User: How can a binder hold on to a surface where positively charged arginines and a lysine sit among histidines and greasy side chains? My target is a DUF2218 domain-containing protein from Acidisoma, and the binder is a nanobody.

Target: MTETVLTIAAGAEARWPTAMPARYMGQLCKHFAHRLRVTLNEKDGSIDFDTGRCVLQAESDVLVMRVEAVSEAELPRLQRVVLSHLQRFAFREMTEADLAAIAWVKA

Starting nanobody: QLQLVESGGGLVQAGGSLRLSCTASGSTLDMGWFRQGPGKEREFVAYIDWDGSDTYYADSVKGRFTISRDNAKNTLYLQMNSLKSEDTAVYYCAAEERVDSLELVWGKGTRVTVSS

Predicted complex (target, then binder):
């Protein structure tokens, strides 16, 4: 029996251009690791929420964020949780307007 | 319901120091200080994670301000040194109540005025 009991019903992906994708990925993972199960490697990471997960990829000049949730209703909340925390770390590059303009593509 | 109360604001001459405190009515996760100067939008000042292992500062205050916390007292601090007139603002304490909270809990603020 695997540890995973979540059934994913909704997902979306956003790509955020930045010169420091691995740095922000690391900051996100470090923050959530205090309470949640997290994996972190040089170019990818993941965060296990109670109602979904976030999968991260650090490409050359892009942070890729995929959020998956147990329901369509839960997906927007997890998206906002991830983005609000990213904005705290990236406050030098990401204004509130930049945050609002991030495009999520359904998976 | 989590409540935050700031104290320690006041009038101080440029070059002086103040220490702000924020007492929470219960346990918190990450906490921070924000400020709003006259006619300006609220801006980030400093951040500290729940166990104090990670801190983060706005460029305008780096090297002059120090954030710290005492979790046994549910209290957040901001030591402000080498104060400048540009630091004049209402300073707000903010706290994360849950790790996946969408919004921070905010205090009512404490006024700091730096005179020349």

Reply: It has to cover the nonpolar groups of this largely helical site while compensating polar ones for the water they lose. All structures and outcomes here are computed predictions about the interface, not measurements. Numbering runs sequentially along each chain, following no antibody scheme.

User: The binder's Leu29 grazes target Arg35, while its Tyr56 lies against target Phe89 and Phe91 and hydrogen-bonds to the Phe89 backbone. Would Leu29Asp + Tyr56Leu disrupt binding?

Reply: No, predicted binding improves greatly, and this variant becomes the parent sequence. Asp29 hydrogen-bonds to target His34, and Leu56 keeps only the Phe91 contact. Elsewhere, binder Asp30 and Tyr47 engage target Arg88 and binder Val99 meets target His31, though binder Asp100 leaves target Val81. An acid plausibly suits this basic surface, but neither mutation can be credited alone.

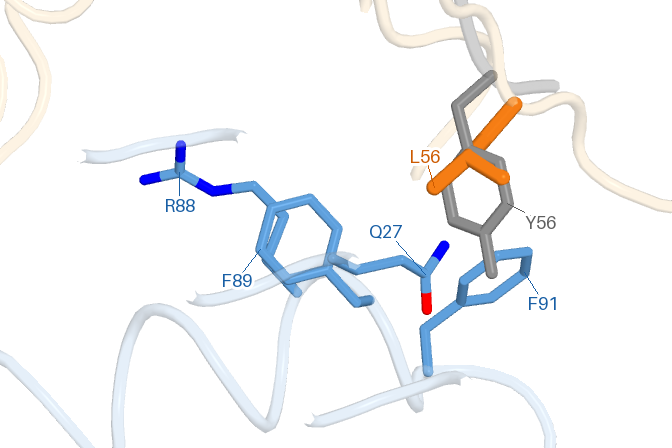
Tyr56Leu, with the old side chain gray, the new one orange, and target Gln27, Arg88, Phe89 and Phe91 blue. Here and below, any dashes link polar atoms that lie close in one sampled model; the text goes by what most predictions agree on, which may be fewer bonds.

User: Binder Glu96 hydrogen-bonds to target His85 and forms a salt bridge with target Arg88. What's your verdict on Glu96Asn: a help, a hindrance, or neither?

Reply: A major hindrance, by prediction. The nanobody can no longer be placed reliably. Asparagine is shorter and neutral, so it probably cannot maintain those links.

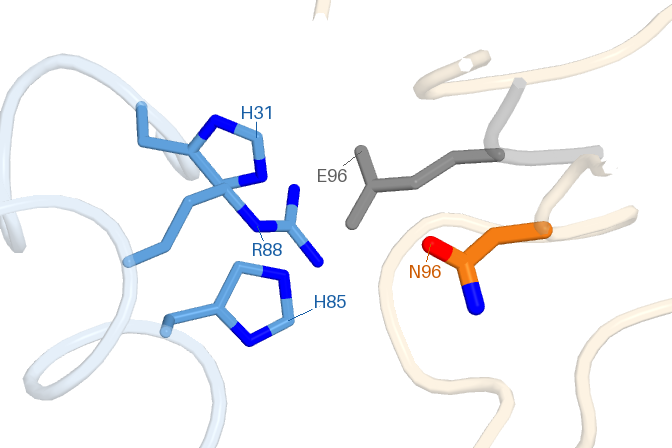
Glu96Asn beside target His31, His85 and Arg88.

User: Does Glu96Met, replacing that same bridging glutamate, make this a weaker binder?

Reply: Yes, it is modelled as much weaker. Methionine rests against target His31, His85 and Arg88, so reach alone seems insufficient. Both replacements suggest that the carboxylate matters, and Glu96 stays.

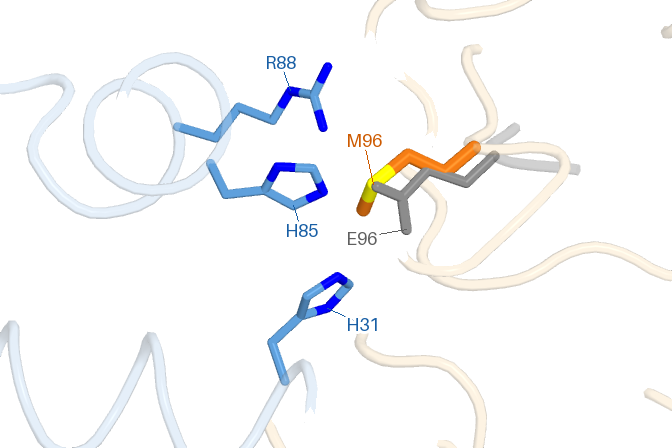
Glu96Met beside target His31, His85 and Arg88.

User: Binder Asp54 forms a salt bridge with target Lys30. What's the likely effect of Asp54Ser?

Reply: No real change is expected. Serine finds no lasting target contact, which suggests this bridge contributes little, perhaps because water competes for both charges. The parent sequence stands.

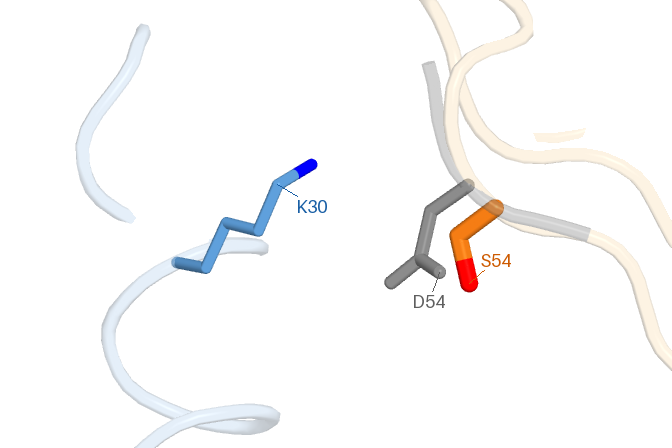
Asp54Ser with target Lys30.

User: Binder Leu56 leans on target Phe91. Would Leu56Phe disrupt binding?

Reply: No, predicted binding looks undisturbed. The ring settles against target Phe89 instead, while binder Tyr47 loses touch with that residue. This looks like an even exchange of nonpolar contacts, and leucine stays.

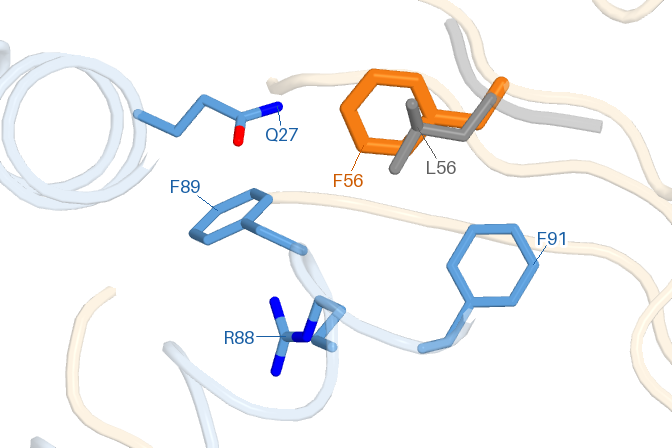
Leu56Phe among target Gln27, Arg88, Phe89 and Phe91.

User: Binder Asp100 only brushes target Phe32, Arg77, Val81 and His85. Is Asp100Gln a help, a hindrance, or neither?

Reply: A large predicted hindrance, with no trustworthy arrangement of the complex. Such light contacts hardly explain it, though losing a negative charge near target Arg77 and adding length may both matter.

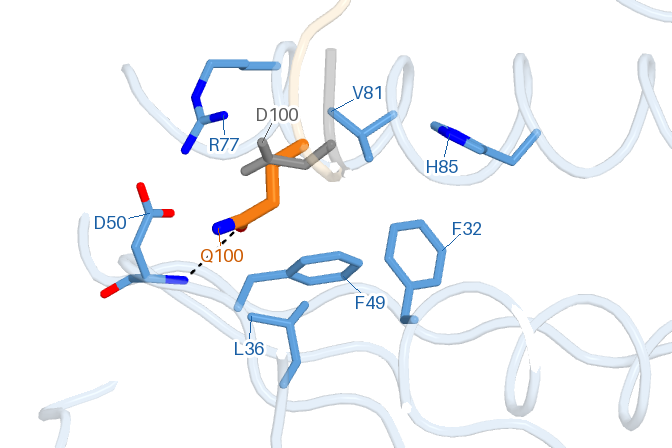
Asp100Gln amid target Phe32, Phe49, Arg77, Val81 and His85.

User: Binder Leu104 just skims target Arg88. Does Leu104Ile weaken binding?

Reply: No, computed binding is essentially unchanged. Isoleucine skims the same arginine, and binder Glu96 gains a hydrogen bond to target His31. This peripheral position seems indifferent between the isomers, so the parent sequence is retained.

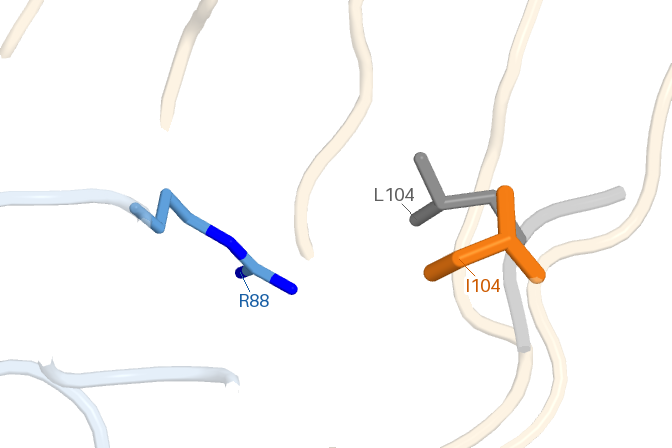
Leu104Ile with target Arg88.

User: Binder Ser101 makes glancing contact with target His85. What's the likely effect of Ser101Lys?

Reply: A loss in predicted binding. Lysine brings its positive charge near target Arg77, and binder Val99 loses a backbone hydrogen bond to target His31. Those costs apparently outweigh new contacts from binder Asp29 to target His34 and Arg35, and from binder Trp50 to that histidine.

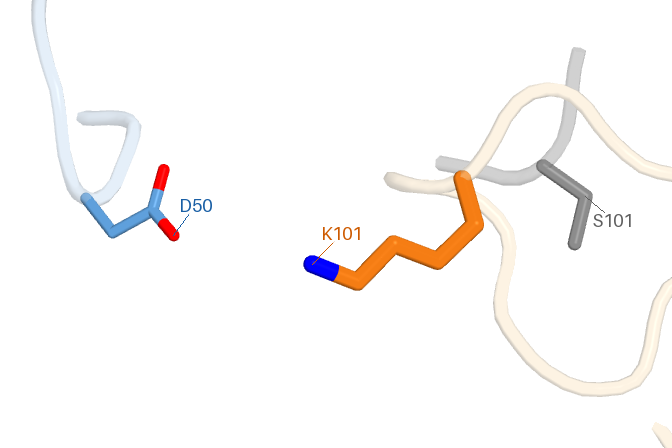
Ser101Lys with target Asp50.

User: Binder Asp54 pairs with target Lys30, and binder Leu56 touches target Phe91. Would Asp54Glu + Leu56Met disrupt binding?

Reply: No, modelled binding holds steady. Glu54 preserves the salt bridge, and flexible Met56 spreads over target Arg88, Phe89 and Phe91. Each keeps its predecessor's chemical character, which may explain the tolerance. Neither is carried forward.

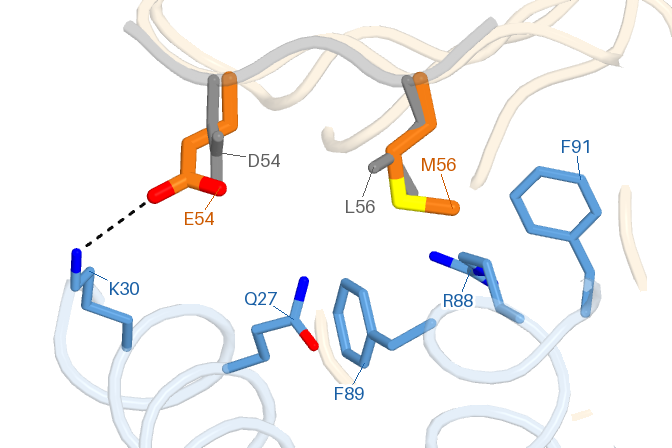
Asp54Glu + Leu56Met with target Lys30, Arg88, Phe89 and Phe91.

User: Binder Leu102 sits against target Arg80 and Val81. Your verdict on Leu102Val: help, hindrance, or neither?

Reply: A predicted help, and Val102 joins the parent sequence. It touches the same residues, so the contacts don't explain the gain. Possibly a shorter, less flexible side chain fits against this helix more easily.

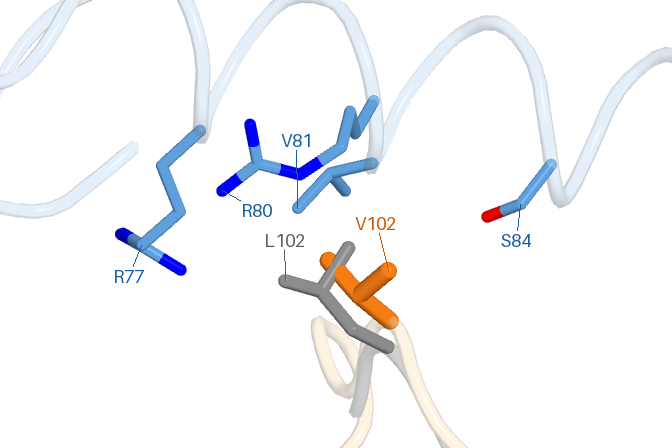
Leu102Val beside target Arg77, Arg80, Val81 and Ser84.

User: Binder Asp29 hydrogen-bonds to target His34, and binder Ser53 grazes target Lys30. Does Asp29Trp + Ser53Trp make a weaker binder?

Reply: Yes, far weaker in the prediction. Trp29 lies against target His34 and Arg35 without the hydrogen bond, and Trp53 has no consistent partner. Binder Tyr47 leaves target Arg88, and new hydrogen bonds from binder Glu96 and the backbone at 101 and 102 don't compensate. The lost acid or either bulky ring could be responsible.

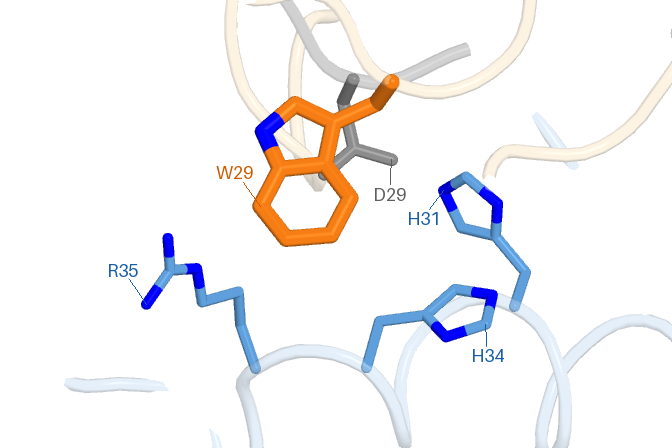
Asp29Trp beside target His31, His34 and Arg35.

User: Binder Asp29 and Asp30 hydrogen-bond to target His34 and His31, respectively. What's the likely effect of Asp29Leu + Asp30Tyr?

Reply: A large loss is expected. Leu29 scarcely reaches target Arg35, and Tyr30 rests on target Arg88, which binder Tyr47 no longer covers. Both original hydrogen bonds disappear, although binder Glu96 gains one to target His31. Removing neighboring acids from a basic patch probably hurts, but their shares cannot be separated.

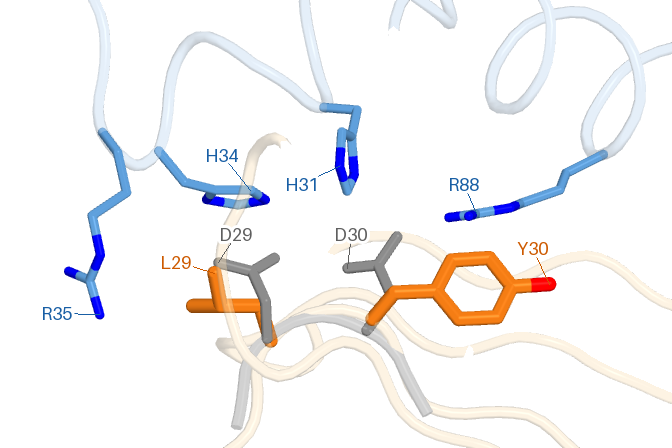
Asp29Leu + Asp30Tyr with target His31, His34, Arg35 and Arg88.

User: Would Ser53Arg, replacing the binder serine at the fringe of target Lys30, disrupt binding?

Reply: No, it looks undisturbed in the model. Arginine makes no persistent target contact and can presumably turn toward solvent, away from the lysine's charge. Serine stays.

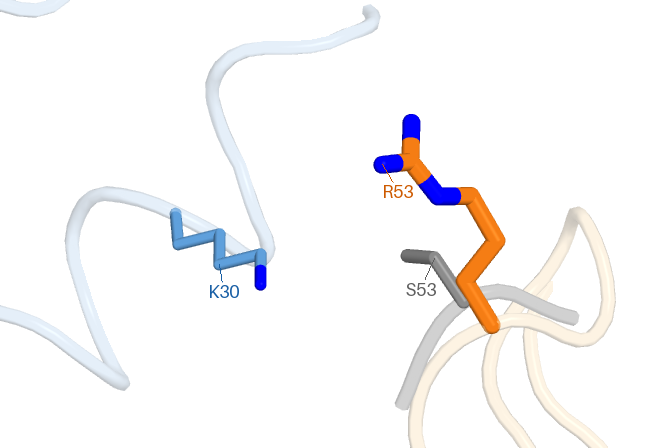
Ser53Arg with target Lys30.

User: Binder Tyr47 lies against target Arg88. Is Tyr47Phe a help, a hindrance, or neither?

Reply: A help to predicted binding, making this variant the parent sequence. Phe47 keeps the arginine contact, and binder Leu56 now meets target Arg88 too. Removing the hydroxyl may let these side chains close more snugly around it.

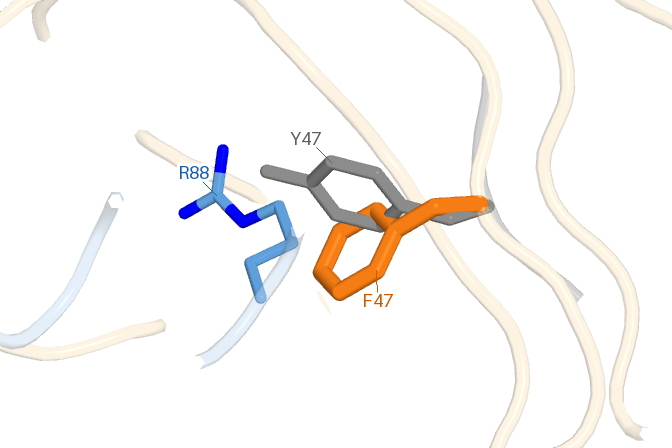
Tyr47Phe with target Arg88.

User: Binder Phe47 touches target Arg88, while binder Asp100 now rests on target Phe49 and forms a salt bridge with target Arg77. Does Phe47Asp + Asp100Phe weaken binding?

Reply: Yes, predicted binding falls sharply, and no dependable binding geometry emerges. The swap removes both a ring contact and a charge pair, and either loss might account for it.

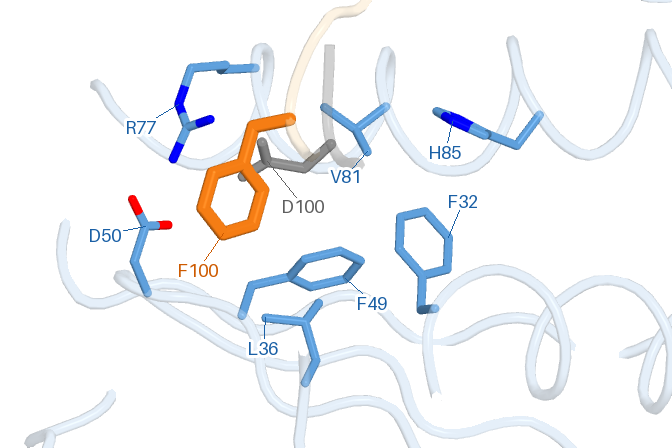
Asp100Phe amid target Phe32, Phe49, Asp50 and Arg77.

User: What's the likely effect of Asp100Glu, lengthening the binder acid that meets target Phe49 and Arg77?

Reply: A loss in computed binding. Glutamate gives up those contacts and approaches the negatively charged target Asp50, although binder Arg98 is no longer near the like charge of target Arg77. The extra methylene seems to misplace the carboxylate, so charge alone is probably not enough.

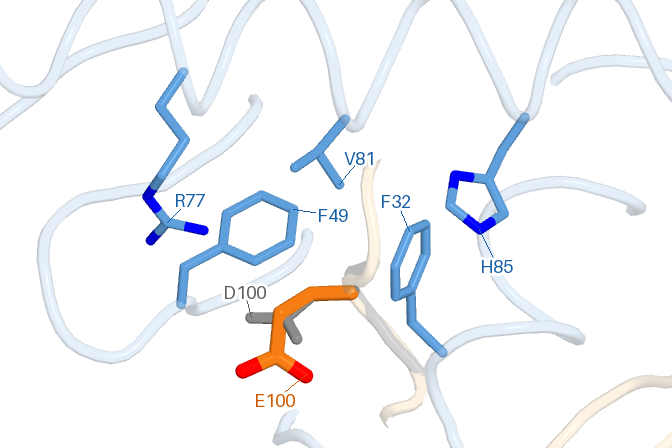
Asp100Glu amid target Phe32, Phe49, Arg77, Val81 and His85.

User: Binder Leu56 covers target Arg88 and Phe89, and binder Asp100 still meets target Phe49 and Arg77. Would Leu56Val + Asp100Phe disrupt binding?

Reply: Yes, severe disruption is predicted, leaving the nanobody's placement uncertain. The other variants at 100 cast suspicion on losing aspartate, but valine's shorter reach at 56 could contribute.

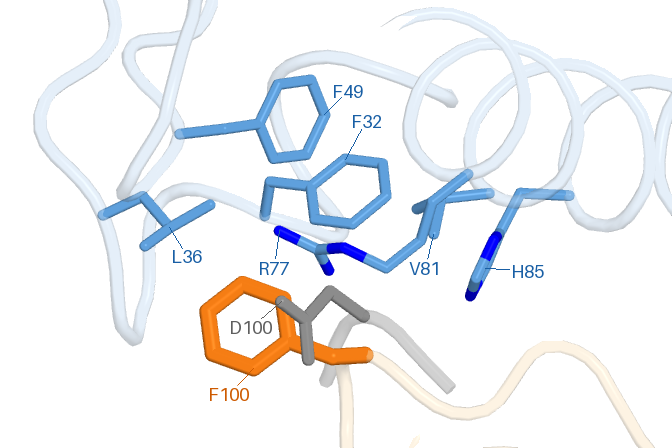
Asp100Phe amid target Phe32, Leu36, Phe49 and Arg77.

User: Binder Ser53 still only brushes target Lys30. What's your verdict on Ser53Gln: help, hindrance, or neither?

Reply: Neither, according to the prediction. Glutamine finds no stable partner on the target, again suggesting that this position is marginal to the interface. The parent sequence is unchanged.

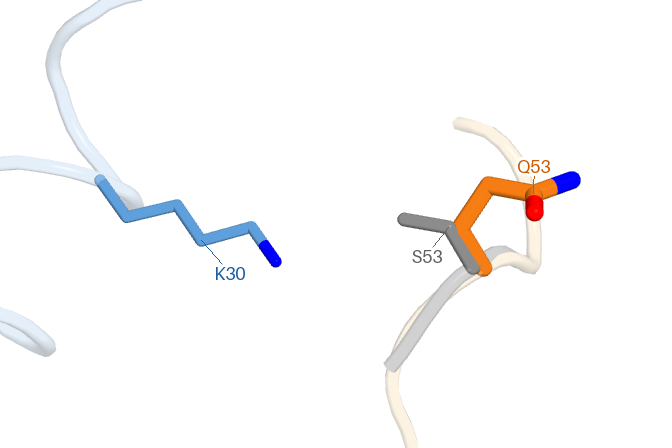
Ser53Gln with target Lys30.

User: Binder Val99 nestles among target His31, Phe32, Arg35 and Leu36, its backbone hydrogen-bonding to target His31 and His85. Does Val99Thr make a weaker binder?

Reply: Yes, it is predicted to be much weaker, with no convincing bound position. Threonine has nearly valine's shape but trades a methyl for a hydroxyl, which is probably costly to bury beside phenylalanine and leucine.

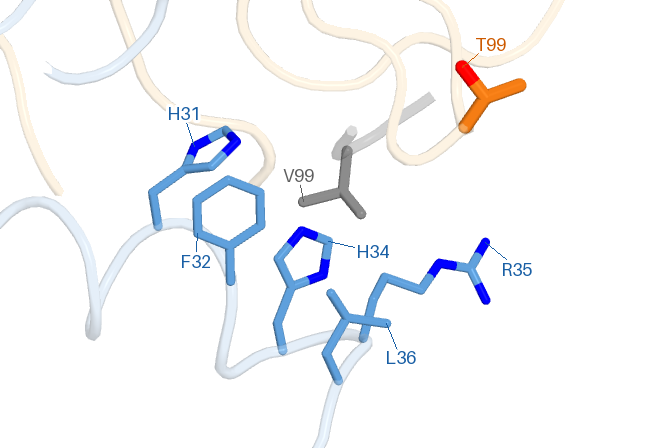
Val99Thr laid onto the parent sequence's pose, with target His31, Phe32, His34, Arg35 and Leu36.

User: Which design comes out best overall?

Reply: The one carrying Leu29Asp + Tyr47Phe + Tyr56Leu + Leu102Val. Its predicted binding is far better than the start's, and its interface is modelled with confidence.

Final nanobody: QLQLVESGGGLVQAGGSLRLSCTASGSTDDMGWFRQGPGKEREFVAFIDWDGSDTLYADSVKGRFTISRDNAKNTLYLQMNSLKSEDTAVYYCAAEERVDSVELVWGKGTRVTVSS

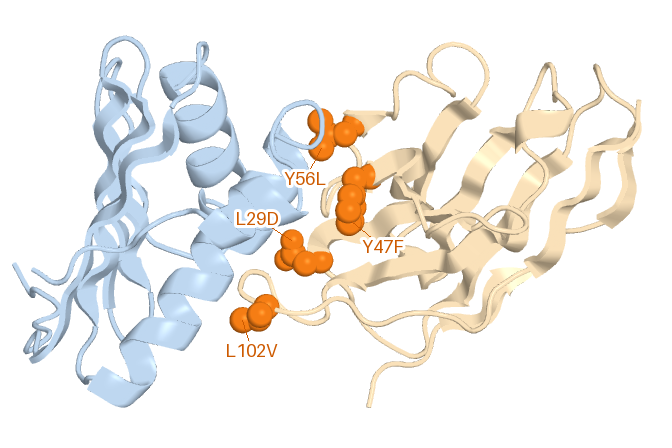
The whole final complex, with the target pale blue, the binder pale orange, and side chains that differ from the start as orange spheres.

User: So what does this target want from a binder?

Reply: The predictions favor a small nonpolar anchor flanked by precisely placed acids. On the binder, that means Val99 against target Phe32 and Leu36, Glu96 reaching target His85 and Arg88, and the shorter Asp100 pairing with target Arg77. They also favor binder Asp29 and Asp30 facing target His34 and His31, though that evidence comes only from paired mutations.

Around these, they prefer hydrophobic binder side chains: phenylalanine over tyrosine at 47 against target Arg88, and valine over leucine at 102 against target Arg80 and Val81. Binder position 56 accepts leucine, phenylalanine or methionine, while 53, 54 and 104 tolerate the single mutations tried.

They argue against a polar side chain at binder position 99, neutralizing 96, lengthening or neutralizing 100, and placing a positive charge at 101 near target Arg77.